Reshaping a minibinder against a bacterial ATP-cone domain-containing protein

The target is an ATP-cone domain-containing protein from bacteria: MFKKIKKRDGRIVKFNQRKITDAIFKAGQETREFGLDISKKLSNKVLDRAKEIIRDDIPAVEQIQDIVETVLIESRYIKTAKAYIIYRDQHARIRDLKKTISLDLVDEYINNEDWRVNENSNMTYSLQGLNNHISSVISSHYWLYKIRN

The starting minibinder: SMSAAEKARAALKELRKVLTKDQFIELLQIIQNNVSEFEDAVGDFNGPLSKEEIQGFIDRLSSRLAKFKAKVEKAKAEKKAQQ

Co-folded model of the target and the binder:
């Protein structure tokens, strides 16, 4: 049994199978293909497959995600497999957005010796645009689910 | 065509021109905290969120950005009144 898992940002945390079971369960409920009993069985298949193919003692989250998708397809829950792949892509887009607005990226701009403020400029348009772009990525997660059903 | 991340970066680039360094840092913290809140709700394994959870995030982001705008406008007015 895995004791730890490596997150996308490199942090190593306690392995918690319940998180895998819950994600599978949520996906199966959204597609109406299965409930909790099947989700537990699928989660166990994910762990069994992971022990077979992951050579490291500490799996990466993305390796487990790949195995979840494979197990769903092999178990013939095609609607749920499709949903899981789409949600994974949308969540990766959110992570990319977070990366783009990271304070670590701001070091290039904040260390600028010539920071000038245009006090006659109206910030409303740019702030509304920022809100719209972030919100559109977030809301696409919901709309993709609705479209498929 | 530009990704949502590229469009958000372009908007931030324009906002930098009209904000002080401290205000720009505050804006980035608001956005980063809100996106992290959403990411935490999603979790590591990509379970879907309910309509209510998604709408809640959108409403909170809009509210926090509106409060930030008002704070910047108030600071600008106070500075002008002291000149």
């Amino acid at each position: 049994m895995f004791k730890k898992i490596k997150k996308r940002d490199g942090r190593i945390v306690k392995f918690n199978q319940r998180k895998i079971t819950d994600a599978i369960f949520k996906a199966g409920q959204e597609t109406r293909e299965f409930g909790l009993d099947i989700s537990k069985k699928l989660s166990n298949k994910v762990l069994d497959r992971a022990k077979e193919i992951i050579r490291d003692d500490i799996p990466a989250v993305e390796q487990i995600q790949d195995i979840v998708e494979t197990v769903l397809i092999e178990s013939r829950y095609i609607k749920t497999a499709k949903a899981y792949i789409i949600y994974r892509d949308q969540h990766a887009r959110i992570r990319d957005l977070k990366k783009t607005i990271s304070l670590d990226l701001v070091d290039e701009y904040i260390n600028n010796e010539d920071w000038r403020v245009n006090e006659n400029s109206n910030m409303t348009y740019s702030l509304q645009g920022l809100n719209n772009h972030i919100s559109s990525v977030i809301s696409s997660h919901y709309w993709l689910y609705k479209i498929r059903n | 065509s530009m990704s949502a991340a590229e469009k958000a970066r372009a908007a931030l680039k324009e906002l930098r021109k009209v904000l002080t360094k401290d205000q720009f840092i505050e804006l980035l913290q608001i956005i980063q905290n809100n996106v992290s809140e959403f990411e935490d709700a999603v979790g590591d394994f990509n379970g879907p969120l309910s309509k209510e959870e998604i709408q809640g995030f959108i409403d909170r982001l809009s509210s926090r950005l509106a409060k930030f705008k008002a704070k910047v406008e108030k600071a600008k007015a106070e500075k002008k009144a002291q000149q």

However plausible, the structures and binding effects described here are all computed, not measured.

Trial 1. Rank the binder carrying V18→M and L28→N against the baseline, our starting design: which binds more strongly?

Result: Neither; they are predicted to be about equivalent, so the baseline stays. In helix 1, methionine rests against target S121 and M123 just as valine does. In helix 2, asparagine trades leucine's contacts with target L103 and V106 for L105, suggesting some tolerance for a neutral polar group.

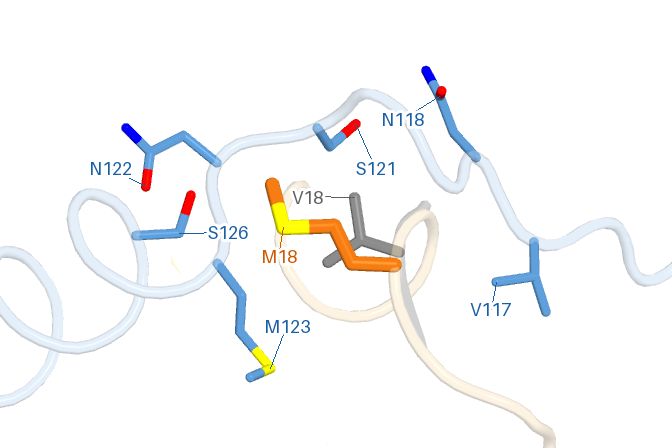
V18→M near target S121 and M123, with the old side chain gray, the new one orange and target residues blue. Here and below, any dashes link polar atoms that lie close in one sampled model; only those that persist from model to model count as bonds in the text.

Trial 2. Rate L65→V with E73→Q, both in helix 3: helps, hurts, or neutral?

Result: Neutral, by prediction, and neither swap is kept. Position 65 shifts from target N131 to L127. Glutamine settles against target M123, which glutamate only grazes, but binder K69 loses its own contact with that residue. The small gains and losses may cancel.

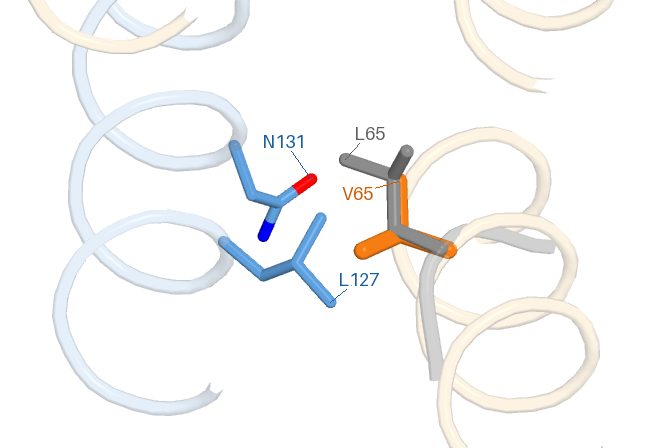
L65→V near target L127 and N131.

Trial 3. Is the variant with E39→R and L61→N a poorer binder than the baseline?

Result: Yes, it is predicted to be far poorer. In the baseline, E39 in helix 2 forms a salt bridge with target K98, and L61 in helix 3 lies against target I134. The variant cannot be placed reliably, so its contacts are unknown. Charge repulsion from the lysine, a polar amide facing a hydrophobic surface, or both could be responsible.

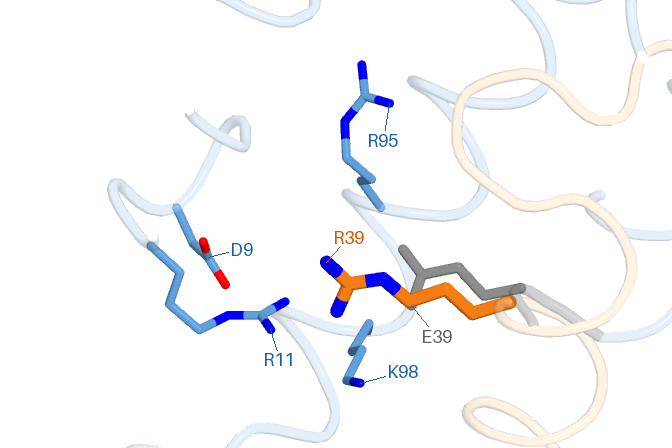
E39→R with target D9, R11, R95 and K98.

Trial 4. Is the effect of V35→E with F38→N on affinity positive, negative, or null?

Result: Strongly negative, as computed. Glutamate keeps valine's contact with target K98 but loses L97, while asparagine gives up the phenyl ring's hold on target I94 and I138. Binder S36 and E39 also lose their bonds to target K98. This face of helix 2 probably needs nonpolar side chains, though we cannot separate the two swaps.

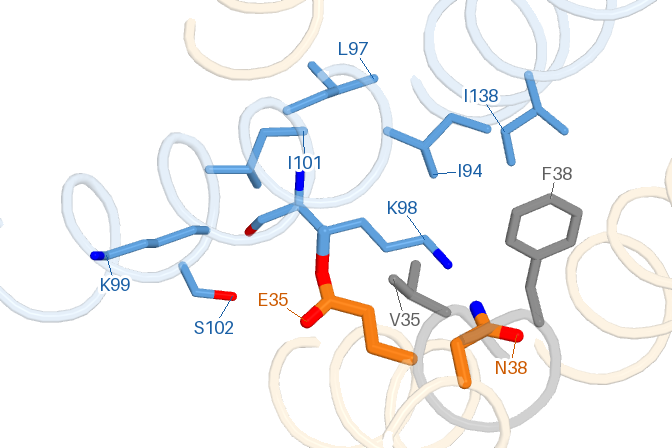
V35→E and F38→N near target I94, L97, K98 and I138.

Trial 5. Can you tell me whether binding gets worse or better with K17→R and D44→Y?

Result: Worse, the prediction says. Position 17 keeps its backbone hydrogen bond to target N118. In the loop between helices 2 and 3, tyrosine leans on target K7, K19 and V61, but forfeits aspartate's salt bridge to K7 and backbone bonds to R8 and Q65. Removing an acid from this basic patch is the likelier cause.

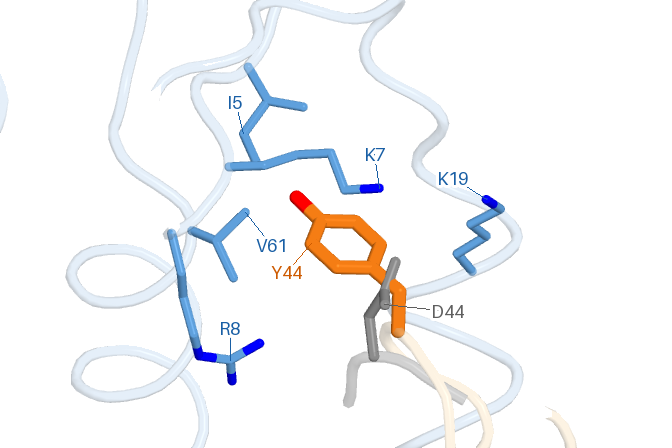
D44→Y near target K7, R8, K19 and V61.

Trial 6. Would you say the variant with A8→G and N46→G binds less or more avidly than the baseline?

Result: Far less avidly, as modelled. Binder N46 hydrogen-bonds to target H91 and nestles against Y87 and R88; glycine leaves only glancing contacts. Position 8 hardly meets the target either way, but glycine may destabilize helix 1, so both swaps could contribute.

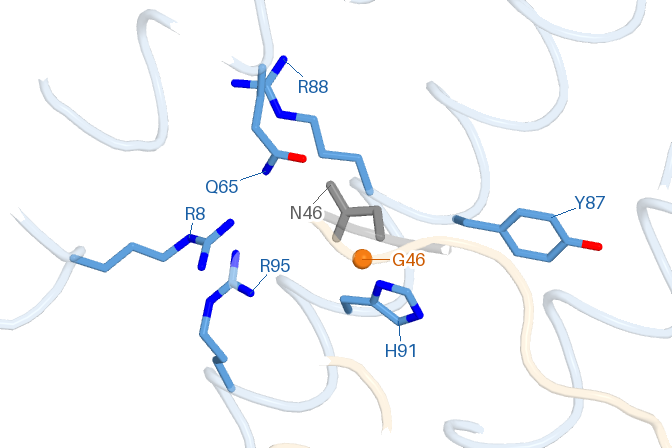
N46→G near target Y87, R88 and H91.

Trial 7. Rank A8→V with V18→S against the baseline: which binds more strongly?

Result: The variant is predicted to be stronger and becomes the baseline. Valine reaches target L97 and L130, which alanine only skims. Serine replaces nonpolar contact at position 18 with a hydrogen bond to target S121. Better hydrophobic filling and a well-matched hydroxyl are both plausible reasons.

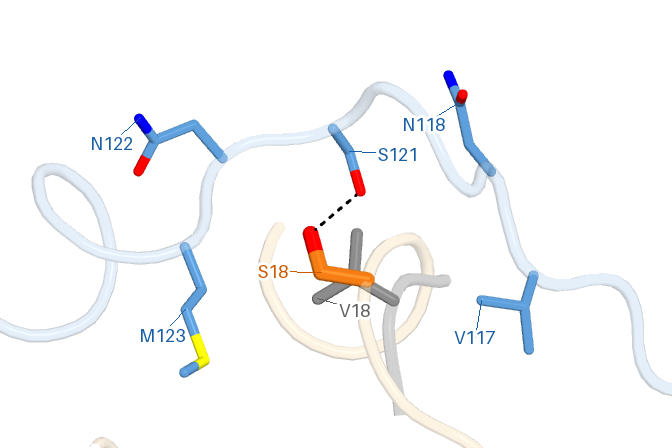
V18→S near target S121 and M123.

Trial 8. Rate K7→A with F45→S: helps, hurts, or neutral?

Result: It hurts predicted binding. Binder position 7 still touches target H133. In the loop, phenylalanine fits among target K19, I20, I64 and Q65, whereas serine offers just a backbone hydrogen bond to K26. Neighboring binder D44 and N46 lose contacts too, suggesting that the ring anchors the loop.

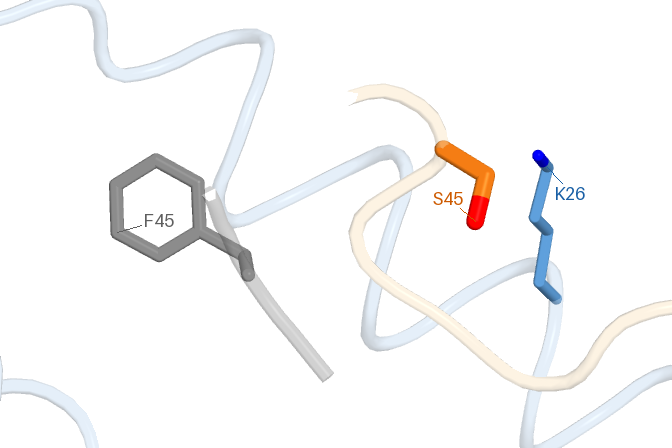
F45→S near target K26, with the old binder overlaid on the new pose.

Trial 9. Is the variant with E39→S and E73→T a poorer binder than the baseline?

Result: Yes, poorer by prediction. Serine loses glutamate's salt bridge and scarcely reaches target K98, while position 73 remains at the fringe of target M123. New contacts appear along helix 1, but apparently do not make up for a side chain too short to engage the target at 39.

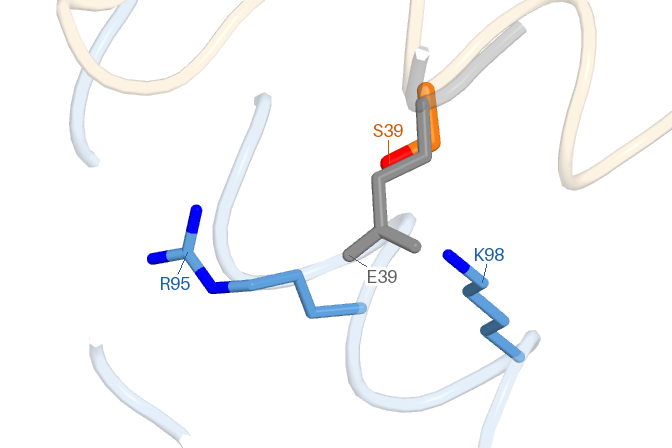
E39→S near target R95 and K98.

Trial 10. Is the effect of P48→Q with E52→F on affinity positive, negative, or null?

Result: The computed effect is negative. The loop proline sits against target K26, A27, E30 and Y87. Glutamine retains the last two and bonds to the backbone of A27, but loses K26. Since position 52 makes no lasting contact in either form, proline's shape and rigidity may be what is missed.

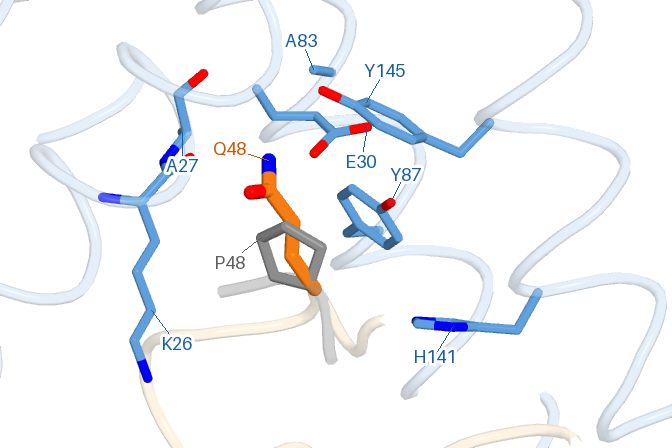
P48→Q near target K26, A27, E30 and Y87.

Trial 11. Tell me, does binding get worse or better with K7→H and F38→M?

Result: Neither, in the prediction, and the baseline stands. Histidine meets target H133 as lysine does, and methionine preserves phenylalanine's contacts with target I94 and I138. Set beside trial 4, this suggests that position 38 needs hydrophobic bulk but can do without a ring.

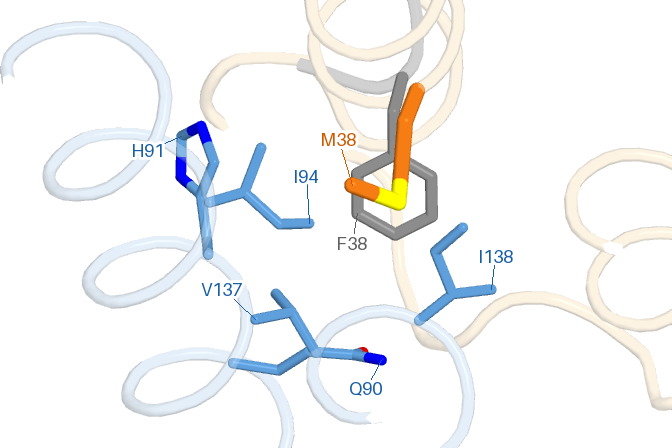
F38→M near target I94 and I138.

Trial 12. May I ask whether the variant with K21→F and L49→A binds less or more avidly than the baseline?

Result: It is expected to bind far less avidly. Early in helix 2, lysine hydrogen-bonds to the backbone of target E108 and N111 and lies against W115. A phenyl ring cannot donate those bonds and merely brushes target Y109 and I110. Loop position 49 loses only a faint contact with target Y142, though shrinking it might also unsettle the binder's fold.

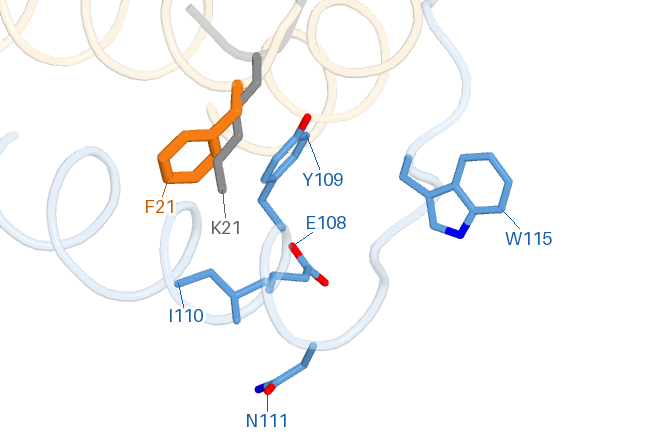
K21→F near target E108, N111 and W115.

Trial 13. Rank L15→V with D44→M against the baseline: which binds more strongly?

Result: The baseline, as modelled. Valine in helix 1 keeps target S126 and L127 but falls short of M123 and L130. Methionine abandons aspartate's bonds to target K7, R8 and Q65 and moves to Y84, Y87 and H91. As in trial 5, losing the acid seems to disturb the loop, although the smaller valine may share the blame.

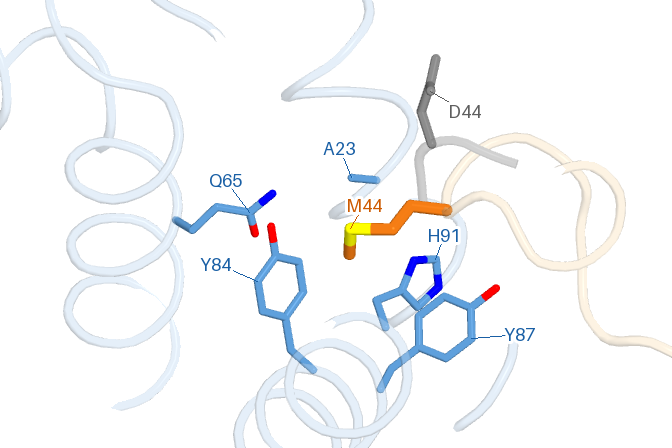
D44→M near target Y84, Y87 and H91, with the old binder overlaid on the new pose.

Trial 14. Rate K51→E with K79→R, at opposite ends of helix 3: helps, hurts, or neutral?

Result: Neutral for predicted binding, so neither is carried forward. Glutamate drops lysine's contact with target W143, while arginine gives the otherwise unengaged position 79 a salt bridge to target E119. These changes may offset each other, or both may matter little.

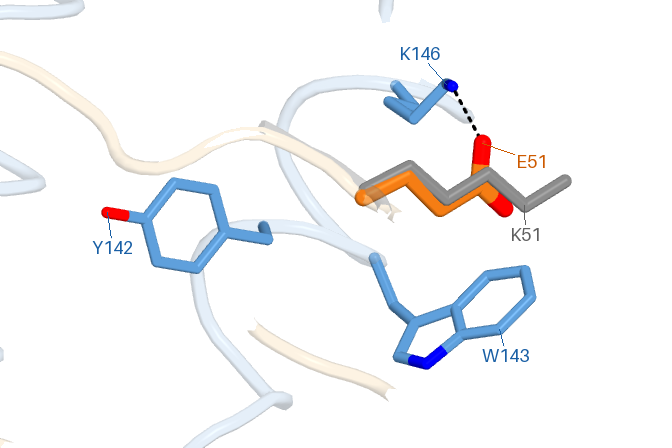
K51→E near target Y142, W143 and K146.

Trial 15. Is the variant with L28→D and I54→L a poorer binder than the baseline?

Result: Yes, it is computed to be poorer. Binder L28 touches target I101, D104 and L105; aspartate retains only L105. In helix 3, position 54 keeps target I138 and Y142 but loses S139. Given that asparagine is tolerated at 28 in trial 1, a negative charge near target D104 is a reasonable suspect.

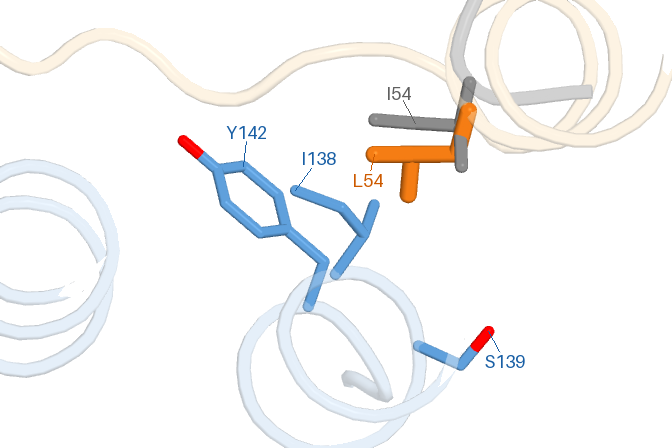
I54→L near target I138, S139 and Y142.

Trial 16. Is the effect of two loop swaps, T20→Y and S50→Y, on affinity positive, negative, or null?

Result: Negative, according to the prediction. Tyrosine at 20 firms up threonine's light touch on target V117, and position 50 has no stable partner before or after. Elsewhere some contacts form and others break, including binder D44's backbone bond to target Q65. The contacts do not clearly explain the decline.

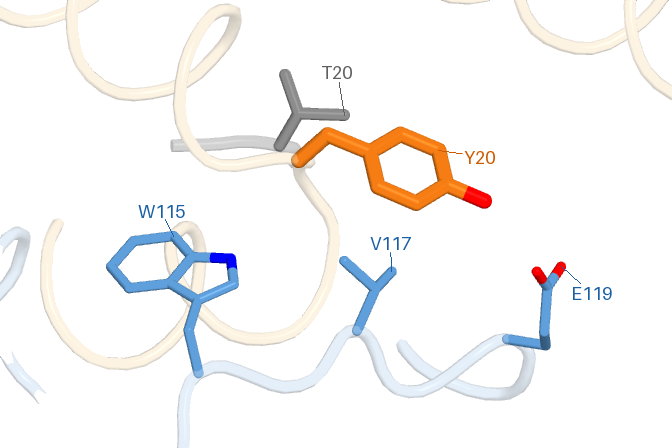
T20→Y near target W115, V117 and E119.

Trial 17. Can you tell me whether binding gets worse or better with Q32→L and N46→D?

Result: Better, by prediction, and both swaps join the baseline. Aspartate keeps asparagine's hydrogen bonds to target Y84 and H91, adding bonds to Q65 and salt bridges to R8 and R95. These gains plausibly outweigh the like charge of nearby target E62. Leucine in helix 2 exchanges glutamine's contacts with target I101 and S102 for K98, and may also contribute.

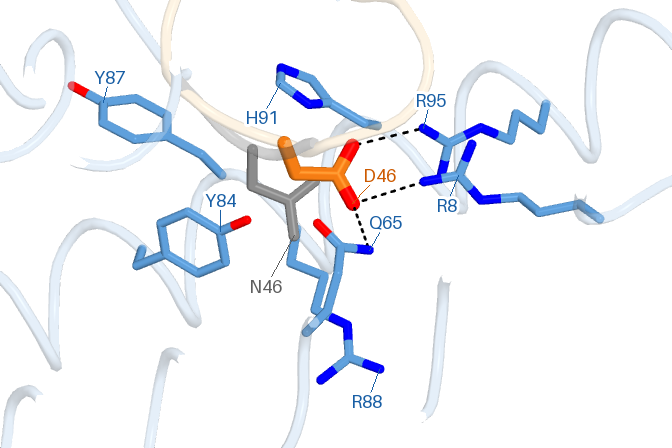
N46→D near target R8, Q65, H91 and R95.

Trial 18. Would you say the variant with A11→D and E39→L binds less or more avidly than the baseline?

Result: More avidly, as modelled, and both swaps are kept. In helix 1, where alanine simply touches target L130, aspartate also meets G129 and hydrogen-bonds to H133 and the L130 backbone. Leucine gives up the salt bridge to target K98, yet stays against R95 and K98 and gains I94. That bridge therefore seems dispensable when nonpolar contact replaces it, though neither swap is tested alone.

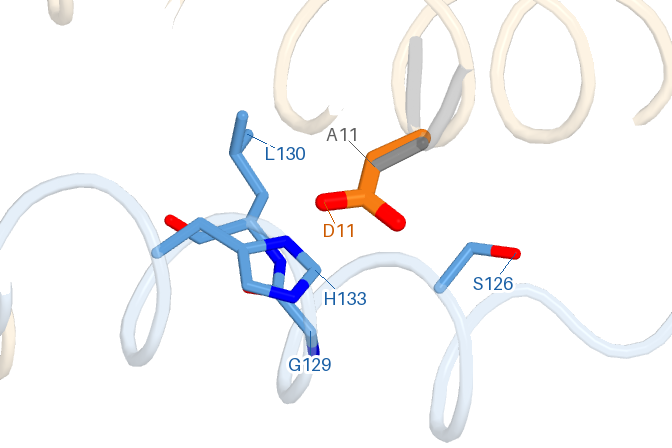
A11→D near target G129, L130 and H133.

The best design overall carries A8→V, A11→D, V18→S, Q32→L, E39→L and N46→D, and is predicted to bind far better than the start: SMSAAEKVRADLKELRKSLTKDQFIELLQIILNNVSEFLDAVGDFDGPLSKEEIQGFIDRLSSRLAKFKAKVEKAKAEKKAQQ

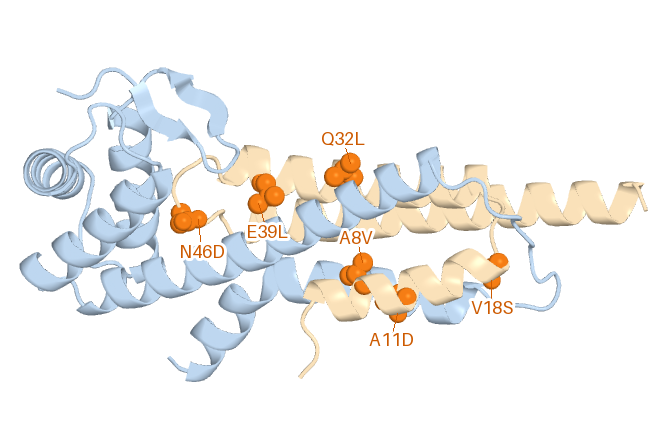
The final complex, with the target pale blue, the binder pale orange and side chains that differ from the start as orange spheres.

What, then, does this target want? Because swaps come in pairs, each preference is an inference. In the binder's loop between helices 2 and 3, the predictions favor aspartates at 44 and 46, facing target K7, R8, K19 and R95. They also favor a large hydrophobic side chain at 45, against target I20 and I64, and proline at 48.

Along the binder's helices, they favor nonpolar side chains at 8, 15, 35, 38 and probably 61, covering target I94, L97, L130, I134 and I138, with leucine at 32 and 39 beside target K98. Phenylalanine or methionine serves at 38. Polar groups suit places with a partner: binder D11 with target H133, binder S18 with target S121, and binder K21 with the target backbone at E108 and N111.

The predictions argue against glycine at 8 or 46, polar replacements at 35, 38, 45 or 61, bulky uncharged residues at 21 or 44, aspartate at 28, and arginine or serine at 39.